# Shaping a minibinder for a nuclear transport factor 2 family protein

The target is a nuclear transport factor 2 family protein from Marinobacteraceae, or possibly one domain of it. The site spans several strands and the neighboring loops and helices.

Target sequence: MSRILRILFMAFIASVHPVVAETLPDRDALTQKTRAFMGTLSEGDATGAYRSLRPYLGVPATPFDKAAKKADDYARQVRERAGDPVGVSLAREAAIGHDFHRVTWLQKFPAAAVAWQFTFYQPDDGWKLVGISYTTDLESLYRPVTR

The starting minibinder, 84 residues long: QDWGSSFYNKYQLKLLVIRDRAKKPDVTEEELDELLASAQETYQRYNEAVESGELDEDEDTQEAYAEWYQQILAIILARKRELQ

This is the structural model for those sequences.
């Protein structure tokens, strides 16, 4: 029996409840909220940074909560190797029409940087968080942003 | 590989878009039929991506997506009933 069929069969028993996410009102709010995330993260509180964005999730919380734990471990490891962060800067913003917006921040260390990317979706009035990712591989950030 | 551990999944995002379109007041029954088929195909491709190793997802995460997929199907079917 395929994994798809087994999952669907087990789901017959589960109660279904709609989840209503909070939304952010505009692109300035996205920038401000992600700046605050970067501040909390840079203070060494990755768990608190993730928690501040959790109300705005447009997608299931399980992978978000797992990503928060991994990010906490990652941030600790980065601090051990690269020292304390020395600042943050907005690296880029990109959009697909009026529906998708992506904000990229650099978390700066004395000799390194980590890029943090936040993806938001607005199908109607209000922005929902649909992704957070991070990398030390900055090569893609040298490429021009497509309008 | 370029980006580290994250919560970003194109199949999950496509399911979100399907859900939100199904909830629009101007959706038609024909559109709801198309959204139902698209949701089923998207979820099938998600499971194929997990089986192939393209996505490295644990069982808890797979179960959360399955539950969310079932919620989306329920929304589509409820909307179809409202339009009858």
């Amino acid at each position: 029996m395929s994994r798809i069929l087994r999952i669907l069969f087990m789901a017959f028993i589960a109660s279904v409840h709609p989840v209503v996410a909070e939304t952010l009102p505009d692109r300035d709010a996205l920038t401000q909220k992600t700046r605050a995330f970067m501040g909390t993260l840079s203070e060494g509180d990755a768990t608190g940074a993730y928690r501040s964005l959790r109300p705005y999730l447009g997608v299931p919380a399980t992978p978000f909560d797992k990503a928060a734990k991994k990010a906490d471990d990652y941030a600790r490891q980065v601090r051990e190797r690269a020292g304390d962060p020395v600042g943050v800067s907005l690296a880029r913003e990109a959009a697909i029409g009026h529906d998708f917006h992506r904000v990229t921040w650099l978390q700066k260390f004395p000799a390194a940087a980590v890029a943090w990317q936040f993806t938001f979706y607005q199908p109607d009035d209000g922005w929902k968080l649909v992704g957070i990712s991070y990398t030390t591989d900055l090569e893609s950030l040298y490429r021009p942003v497509t309008r | 590989q370029d980006w580290g551990s994250s919560f970003y999944n194109k199949y999950q995002l496509k399911l979100l878009v399907i859900r939100d379109r199904a909830k629009k007041p101007d959706v038609t029954e024909e559109e709801l039929d198309e959204l139902l088929a698209s949701a089923q195909e998207t979820y099938q491709r998600y499971n194929e991506a997990v089986e192939s190793g393209e996505l490295d997802e644990d069982e808890d995460t797979q179960e959360a997506y399955a539950e969310w997929y079932q919620q989306i199907l329920a929304i589509i079917l409820a909307r179809k009933r409202e339009l009858q």

Every structure and every effect on binding described here is computed rather than measured. Each candidate mutates the working design, initially the starting binder, and its mutations are kept only if predicted binding improves.

## 1. Positions 4 and 8

What follows from mutating binder glycine 4 to methionine and tyrosine 8 to glycine? Gly4 shares a backbone hydrogen bond with target Tyr134, and Tyr8 rests on target Gly131.

The pair is predicted to be neutral and is not kept. Met4 retains the bond and adds packing against target Tyr134, while Gly8 makes little contact. Gain and loss may cancel.

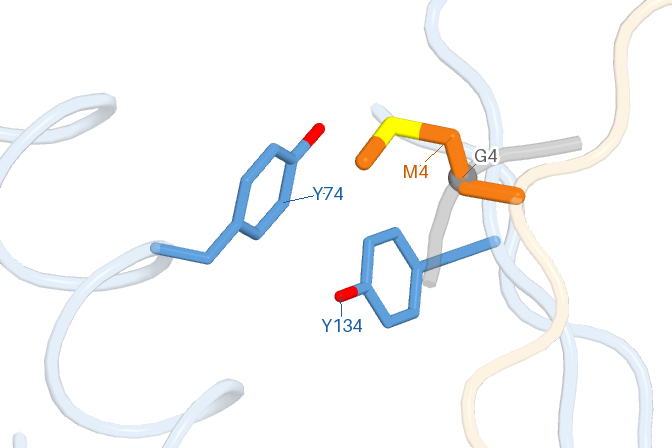
Glycine 4 to methionine beside target Tyr74 and Tyr134, with the old residue gray, the new orange and the target blue. The close-ups each come from a single predicted structure, whose polar contacts are dashed; a bond that most other predictions lack is treated as absent in the text.

## 2. Positions 7, 19, 20 and 66

What about phenylalanine 7 to methionine, arginine 19 to proline, aspartate 20 to asparagine and alanine 66 to leucine? Phe7 sits among target Leu57, Val59, Phe64 and Ile132. Arg19 lies near target Lys128, Asp20 meets target Tyr121 and Pro123, and Ala66 has no steady partner.

Computed binding goes down, and no reliable complex emerges. Losing the aromatic ring or placing proline within helix 1 could be responsible.

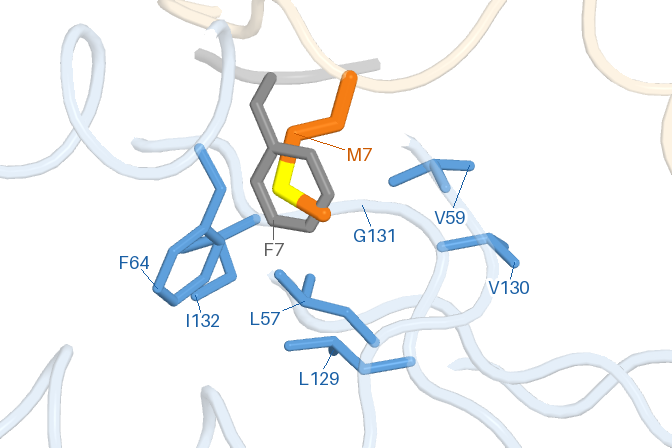
Phenylalanine 7 to methionine among target Leu57, Phe64 and Ile132.

## 3. Positions 8, 60, 69 and 70

How do tyrosine 8 to serine, aspartate 60 to histidine, tyrosine 69 to arginine and glutamine 70 to leucine fare? Tyr8 touches target Gly131 and Asp60 forms a salt bridge with target Lys66; the others lack steady contacts.

They are predicted to be severely damaging. The binder's placement is uncertain, but removing both a ring and a charge pair may contribute.

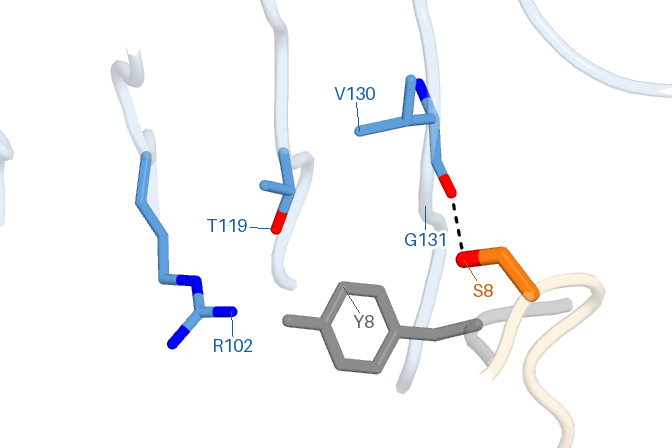
Tyrosine 8 to serine near target Arg102, Thr119 and Gly131.

## 4. Positions 13 and 19

What comes of leucine 13 to phenylalanine with arginine 19 to leucine? Leu13 lies against target Phe100 and Val130, and Arg19 is near the like-charged target Lys128.

The pair is predicted to be deleterious and yields no dependable structure. Crowding by Phe13 might outweigh any relief of repulsion.

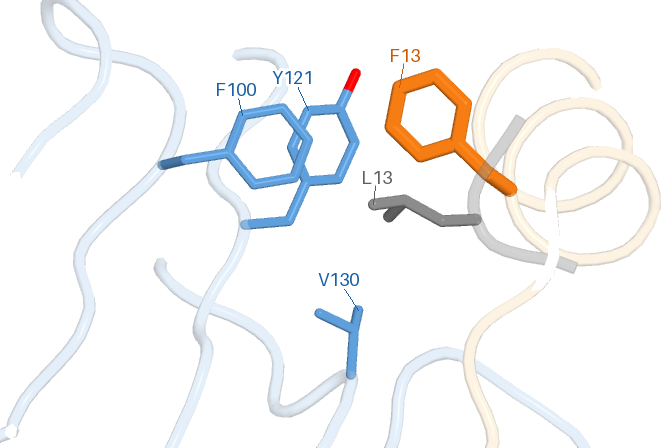
Leucine 13 to phenylalanine beside target Phe100, Tyr121 and Val130.

## 5. Positions 19 and 60

What do arginine 19 to tyrosine and aspartate 60 to threonine do? The old residues face target Lys128 and Lys66, respectively.

They are predicted to destabilize the complex, whose geometry becomes unclear. Losing the Asp60 salt bridge is one plausible cause.

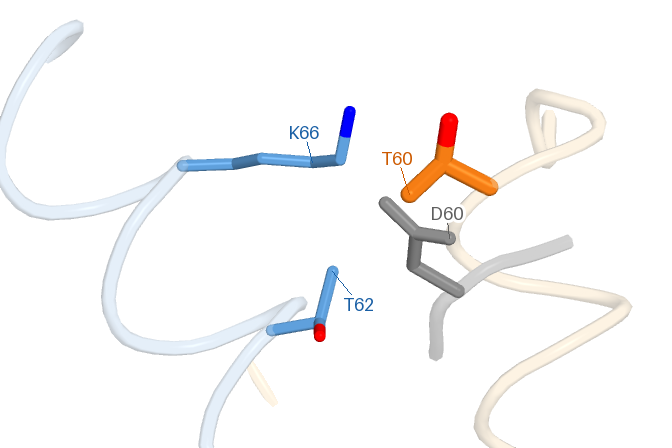
Aspartate 60 to threonine near target Thr62 and Lys66.

## 6. Positions 7 and 69

How does the binder respond to phenylalanine 7 to valine and tyrosine 69 to glutamine? Phe7 occupies the hydrophobic patch around target Phe64, while Tyr69 has no steady partner.

Computed binding falls, leaving no trustworthy view of the contacts. Valine is probably too short to cover that patch.

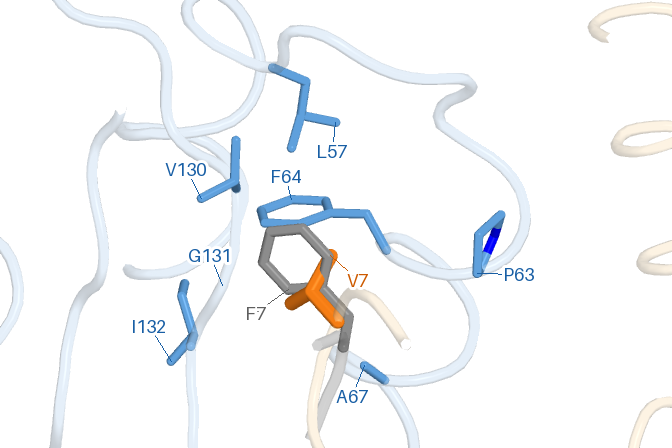
Phenylalanine 7 to valine among target Leu57, Phe64 and Ile132.

## 7. Positions 3, 12, 51 and 70

What about tryptophan 3 to methionine, glutamine 12 to phenylalanine, glutamate 51 to glutamine and glutamine 70 to methionine? Only Trp3 has steady contacts, covering target Ala115, Gln117 and Ser133 through Thr135.

The set is predicted to be tolerated, without gain, and is dropped. The binder shifts, Met3 merely grazes target Tyr134, and Phe12 meets target Pro60 and Pro63, perhaps compensating.

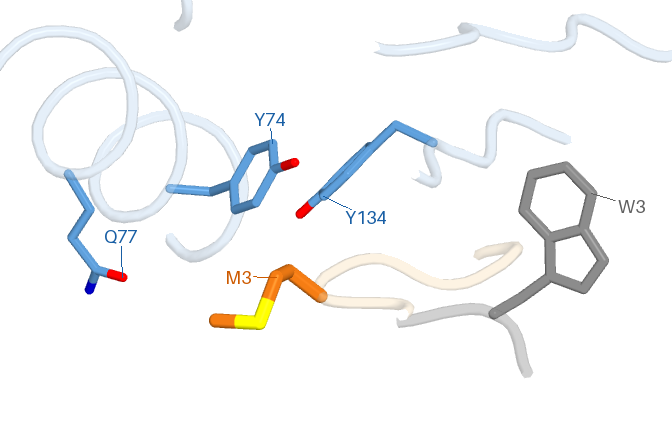
Tryptophan 3 to methionine near target Tyr74, Gln77 and Tyr134, with the old binder overlaid on the new pose.

## 8. Positions 4 and 12

What if glycine 4 to methionine accompanies glutamine 12 to phenylalanine? Gly4 offers only its backbone bond to target Tyr134, and Gln12 nothing steady.

The pair is predicted to be beneficial and enters the working design. Met4 keeps the bond and nestles against target Tyr74 and Tyr134, while Phe12 covers target Pro60 and Pro63. Both likely bury nonpolar surface, a gain that other mutations may have masked in candidates 1 and 7.

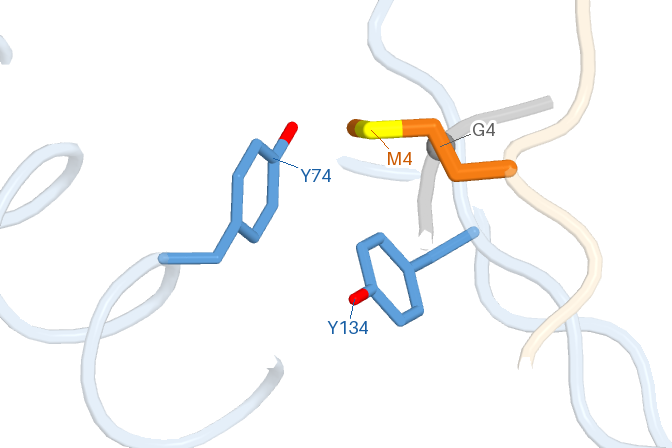
Glycine 4 to methionine beside target Tyr74 and Tyr134.

## 9. Positions 10 and 20

How do lysine 10 to proline and aspartate 20 to serine fare? Lys10 lacks steady contacts; Asp20 now touches target Pro123 and pairs with target Lys128.

Computed binding goes up, and both are kept. Pro10 has no steady partner and Ser20 gives up the salt bridge, but binder Tyr8 trades contacts around target Val59 for target Thr119 and a hydrogen bond to target Arg102. Proline early in helix 1 may reposition the preceding loop.

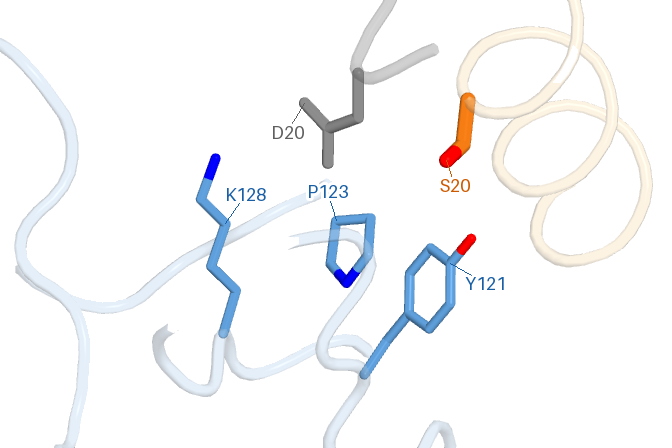
Aspartate 20 to serine near target Tyr121, Pro123 and Lys128.

## 10. Positions 5, 13, 61 and 75

What follows from serine 5 to glutamine, leucine 13 to isoleucine, threonine 61 to isoleucine and isoleucine 75 to threonine? Ser5 brushes target Ile132 and Ser133, Leu13 touches target Val130, Thr61 meets target Pro63, and Ile75 has no steady partner.

The set is predicted to stabilize the complex and is carried forward. Ile13 also reaches target Phe100, and Ile61 adds target Lys66, while Gln5 and Thr75 make little or no contact. Fuller hydrophobic packing may explain the gain, though no mutation is isolated.

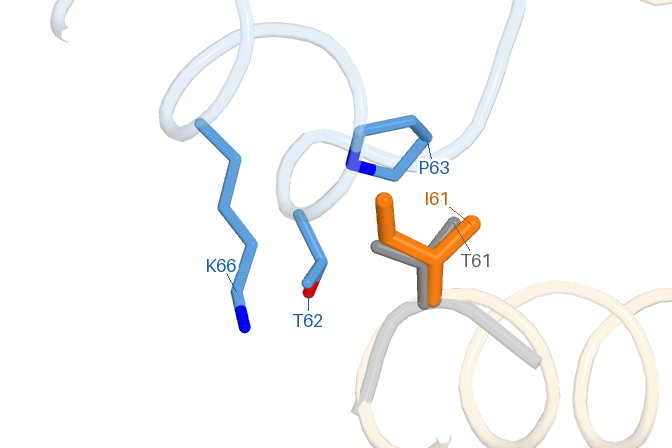
Threonine 61 to isoleucine beside target Thr62, Pro63 and Lys66.

## 11. Positions 38 and 68

What do serine 38 to alanine and tryptophan 68 to phenylalanine do? Ser38 lacks steady contacts, whereas Trp68 spans target Gly58, Val59 and Pro60.

They are predicted to be deleterious. Ala38 gains no partner and Phe68 retains only target Pro60, suggesting that this loop suits the larger ring.

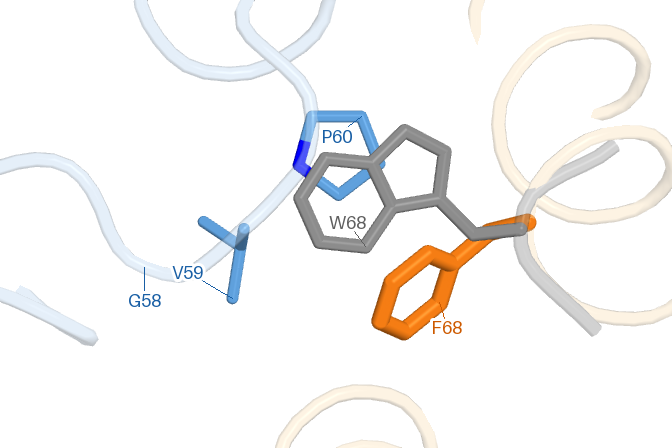
Tryptophan 68 to phenylalanine beside target Gly58, Val59 and Pro60.

## 12. Positions 8 and 63

What comes of tyrosine 8 to glycine with glutamate 63 to lysine? Tyr8 bonds to target Arg102 and lies over target Thr119 and Gly131; Glu63 has no steady partner.

Computed binding drops. Gly8 only skims target Val130 and Gly131. Removing the tyrosine may cost more than in candidate 1, when it had no such hydrogen bond to lose.

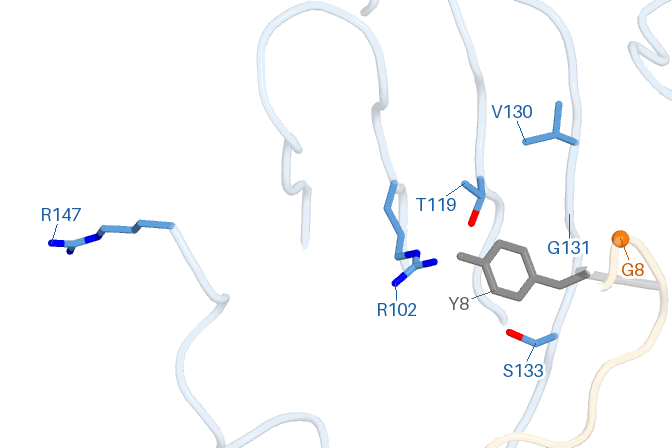
Tyrosine 8 to glycine near target Arg102, Thr119 and Gly131.

## 13. Positions 1 and 14

What about glutamine 1 to serine and lysine 14 to alanine? Neither old residue consistently touches the target.

The pair is predicted to be damaging. The replacements make no steady contact either, yet binder Phe7 loses target Ala67, and binder Tyr65 loses target Pro60 and Pro63. Contacts at the mutated positions do not explain this.

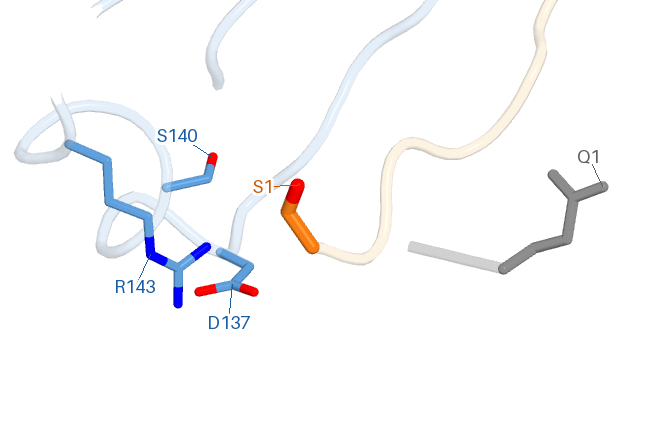
Glutamine 1 to serine near target Asp137, Ser140 and Arg143, with the old binder overlaid on the new pose.

## 14. Positions 3 and 65

How do tryptophan 3 to tyrosine and tyrosine 65 to arginine fare? Trp3 covers the target's strands and reaches its Leu141; Tyr65 leans on target Pro60 and Pro63.

Computed binding goes down sharply. Tyr3 misses target Leu141, binder Arg65 and Phe12 both lack contact with target Pro60, and binder Tyr8 loses its bond to target Arg102. Reduced aromatic coverage may loosen the wider interface.

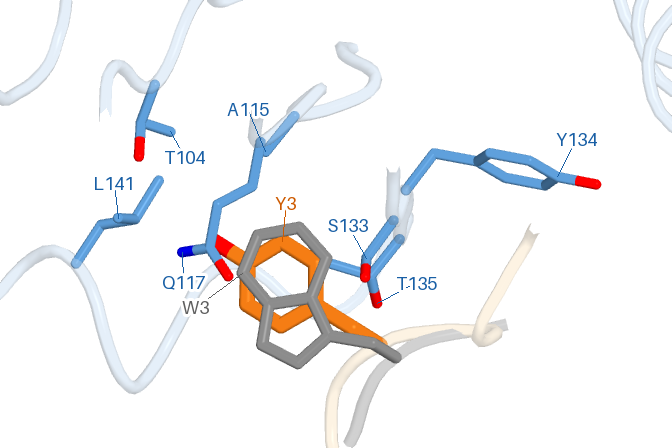
Tryptophan 3 to tyrosine near target Ala115, Gln117 and Leu141.

## 15. Positions 8, 12, 16 and 64

What follows from tyrosine 8 to arginine, phenylalanine 12 to tyrosine, leucine 16 to phenylalanine and alanine 64 to leucine? Tyr8 bonds to target Arg102, Phe12 covers target Val59 and Pro60, Leu16 meets target Tyr121, and Ala64 grazes the area around target Thr62.

The set is predicted to be strongly deleterious, with no convincing placement. Arg8 might repel target Arg102, and the larger residues might crowd the interface.

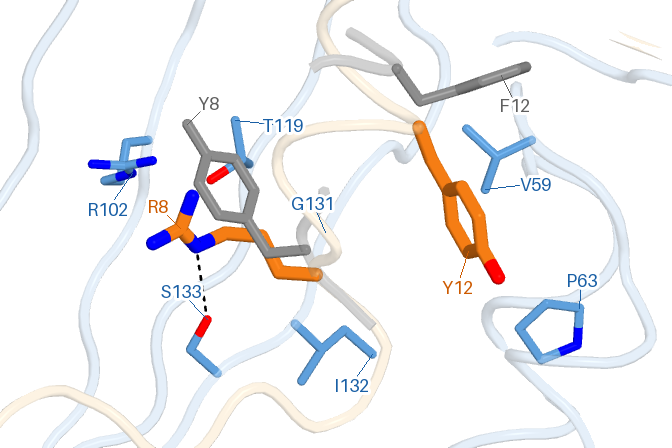
Tyrosine 8 to arginine and phenylalanine 12 to tyrosine near target Val59, Pro63 and Arg102.

## 16. Positions 5, 7, 8 and 16

What do glutamine 5 to phenylalanine, phenylalanine 7 to isoleucine, tyrosine 8 to phenylalanine and leucine 16 to valine do? Gln5 touches lightly, Phe7 fills the hydrophobic patch, and Tyr8 and Leu16 engage target Arg102 and Tyr121.

They are predicted to destabilize the complex greatly. Contacts cannot be assigned reliably, but losing the Phe7 ring and Tyr8 hydroxyl could both matter.

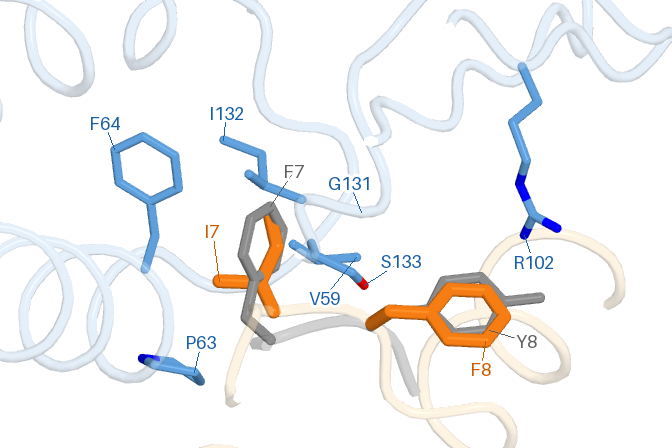
Phenylalanine 7 to isoleucine and tyrosine 8 to phenylalanine near target Phe64, Arg102 and Gly131.

## 17. Positions 4, 16, 61 and 68

What about methionine 4 to glycine, leucine 16 to alanine, isoleucine 61 to valine and tryptophan 68 to phenylalanine? Their target partners include Tyr74, Tyr121, Pro63 and Val59, respectively.

Computed binding falls steeply. Val61 holds its contacts, but Gly4 keeps only its backbone bond, Ala16 scarcely reaches target Tyr121, and Phe68 touches only target Pro60. The packing losses probably accumulate.

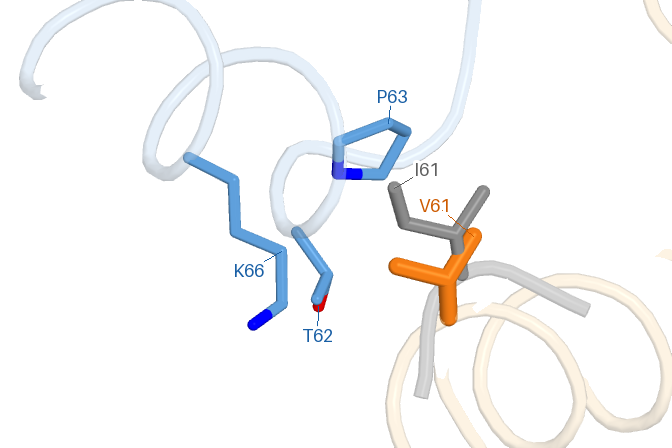
Isoleucine 61 to valine beside target Thr62, Pro63 and Lys66.

## 18. Positions 6, 16, 17 and 64

What comes of serine 6 to phenylalanine, leucine 16 to threonine, valine 17 to leucine and alanine 64 to leucine? Ser6 hydrogen-bonds to target Ile132 and Ser133. Leu16 and Val17 share target Tyr121, Val17 also meets target Phe100, and Ala64 makes glancing contact.

The set is predicted to be highly damaging, leaving the arrangement unresolved. Phenylalanine lacks serine's hydroxyl and may not fit against the strand.

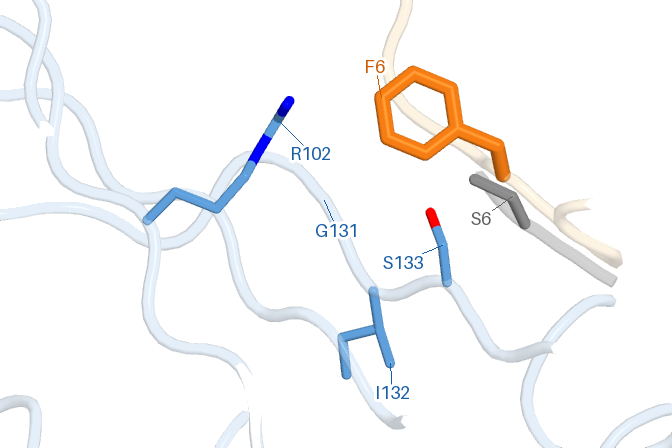
Serine 6 to phenylalanine near target Arg102, Ile132 and Ser133.

## 19. Positions 7, 12, 24 and 65

How do phenylalanine 7 to tyrosine, phenylalanine 12 to tyrosine, lysine 24 to arginine and tyrosine 65 to leucine fare? Phe7 occupies the hydrophobic patch, Phe12 and Tyr65 share target Pro60, and Lys24 bonds to target Pro123 and Asp124.

Computed binding goes far down. Tyr7 hydrogen-bonds to the backbone of target Val59 but loses packing with target Ala67, Leu129 and Ile132. Tyr12 leaves target Pro60, Arg24 forms neither of lysine's bonds, and Leu65 disengages. Together these losses likely outweigh the added hydrogen bonding.

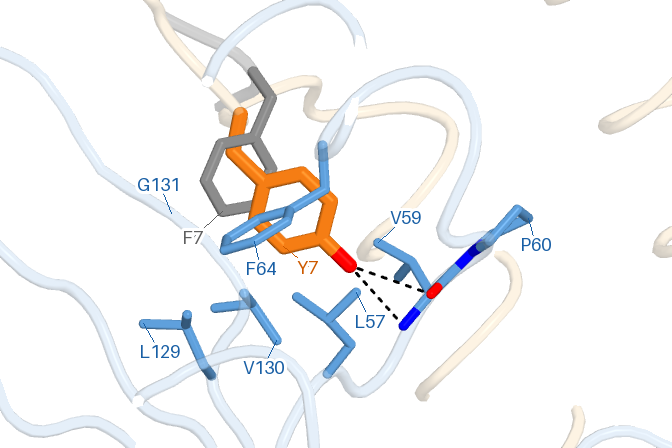
Phenylalanine 7 to tyrosine among target Leu57, Val59 and Phe64.

## What does this target want from a binder?

The best design is candidate 10, which also carries the mutations of candidates 8 and 9 and is predicted to bind far better than the start.

Its sequence: QDWMQSFYNPYFIKLLVIRSRAKKPDVTEEELDELLASAQETYQRYNEAVESGELDEDEDIQEAYAEWYQQILATILARKRELQ

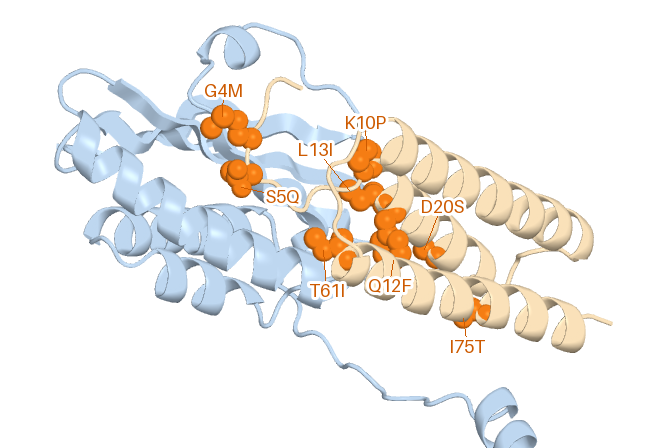
The final complex, with the target pale blue, the binder pale orange and side chains that differ from the start as orange spheres.

The predictions favor a binder loop laid along the target's strands. Phe7 fills the hydrophobic patch, Trp3 covers the strand surface, and Met4 meets target Tyr74 and Tyr134. A small Ser6 and an aromatic Tyr8 supply hydrogen bonds to target Ser133 and Arg102.

On the binder's helices, they favor aromatic Phe12, Tyr65 and Trp68 around target Pro60, aliphatic Ile13, Leu16 and Val17 over target Phe100 and Tyr121, and Ile61 against target Pro63. Complementary charges complete the interface: binder Asp58 and Asp60 with target Lys66, binder Lys24 with target Asp124, and binder Asp2 with target Arg143.

Because every candidate combines mutations, preferences at single positions remain inferences. With that caution, the predictions argue against replacing Phe7, removing the Tyr8 hydrogen bond, shrinking Leu16 or the rings at 65 and 68, adding bulk at 6 or 64, and breaking the salt bridges of Lys24 or Asp60.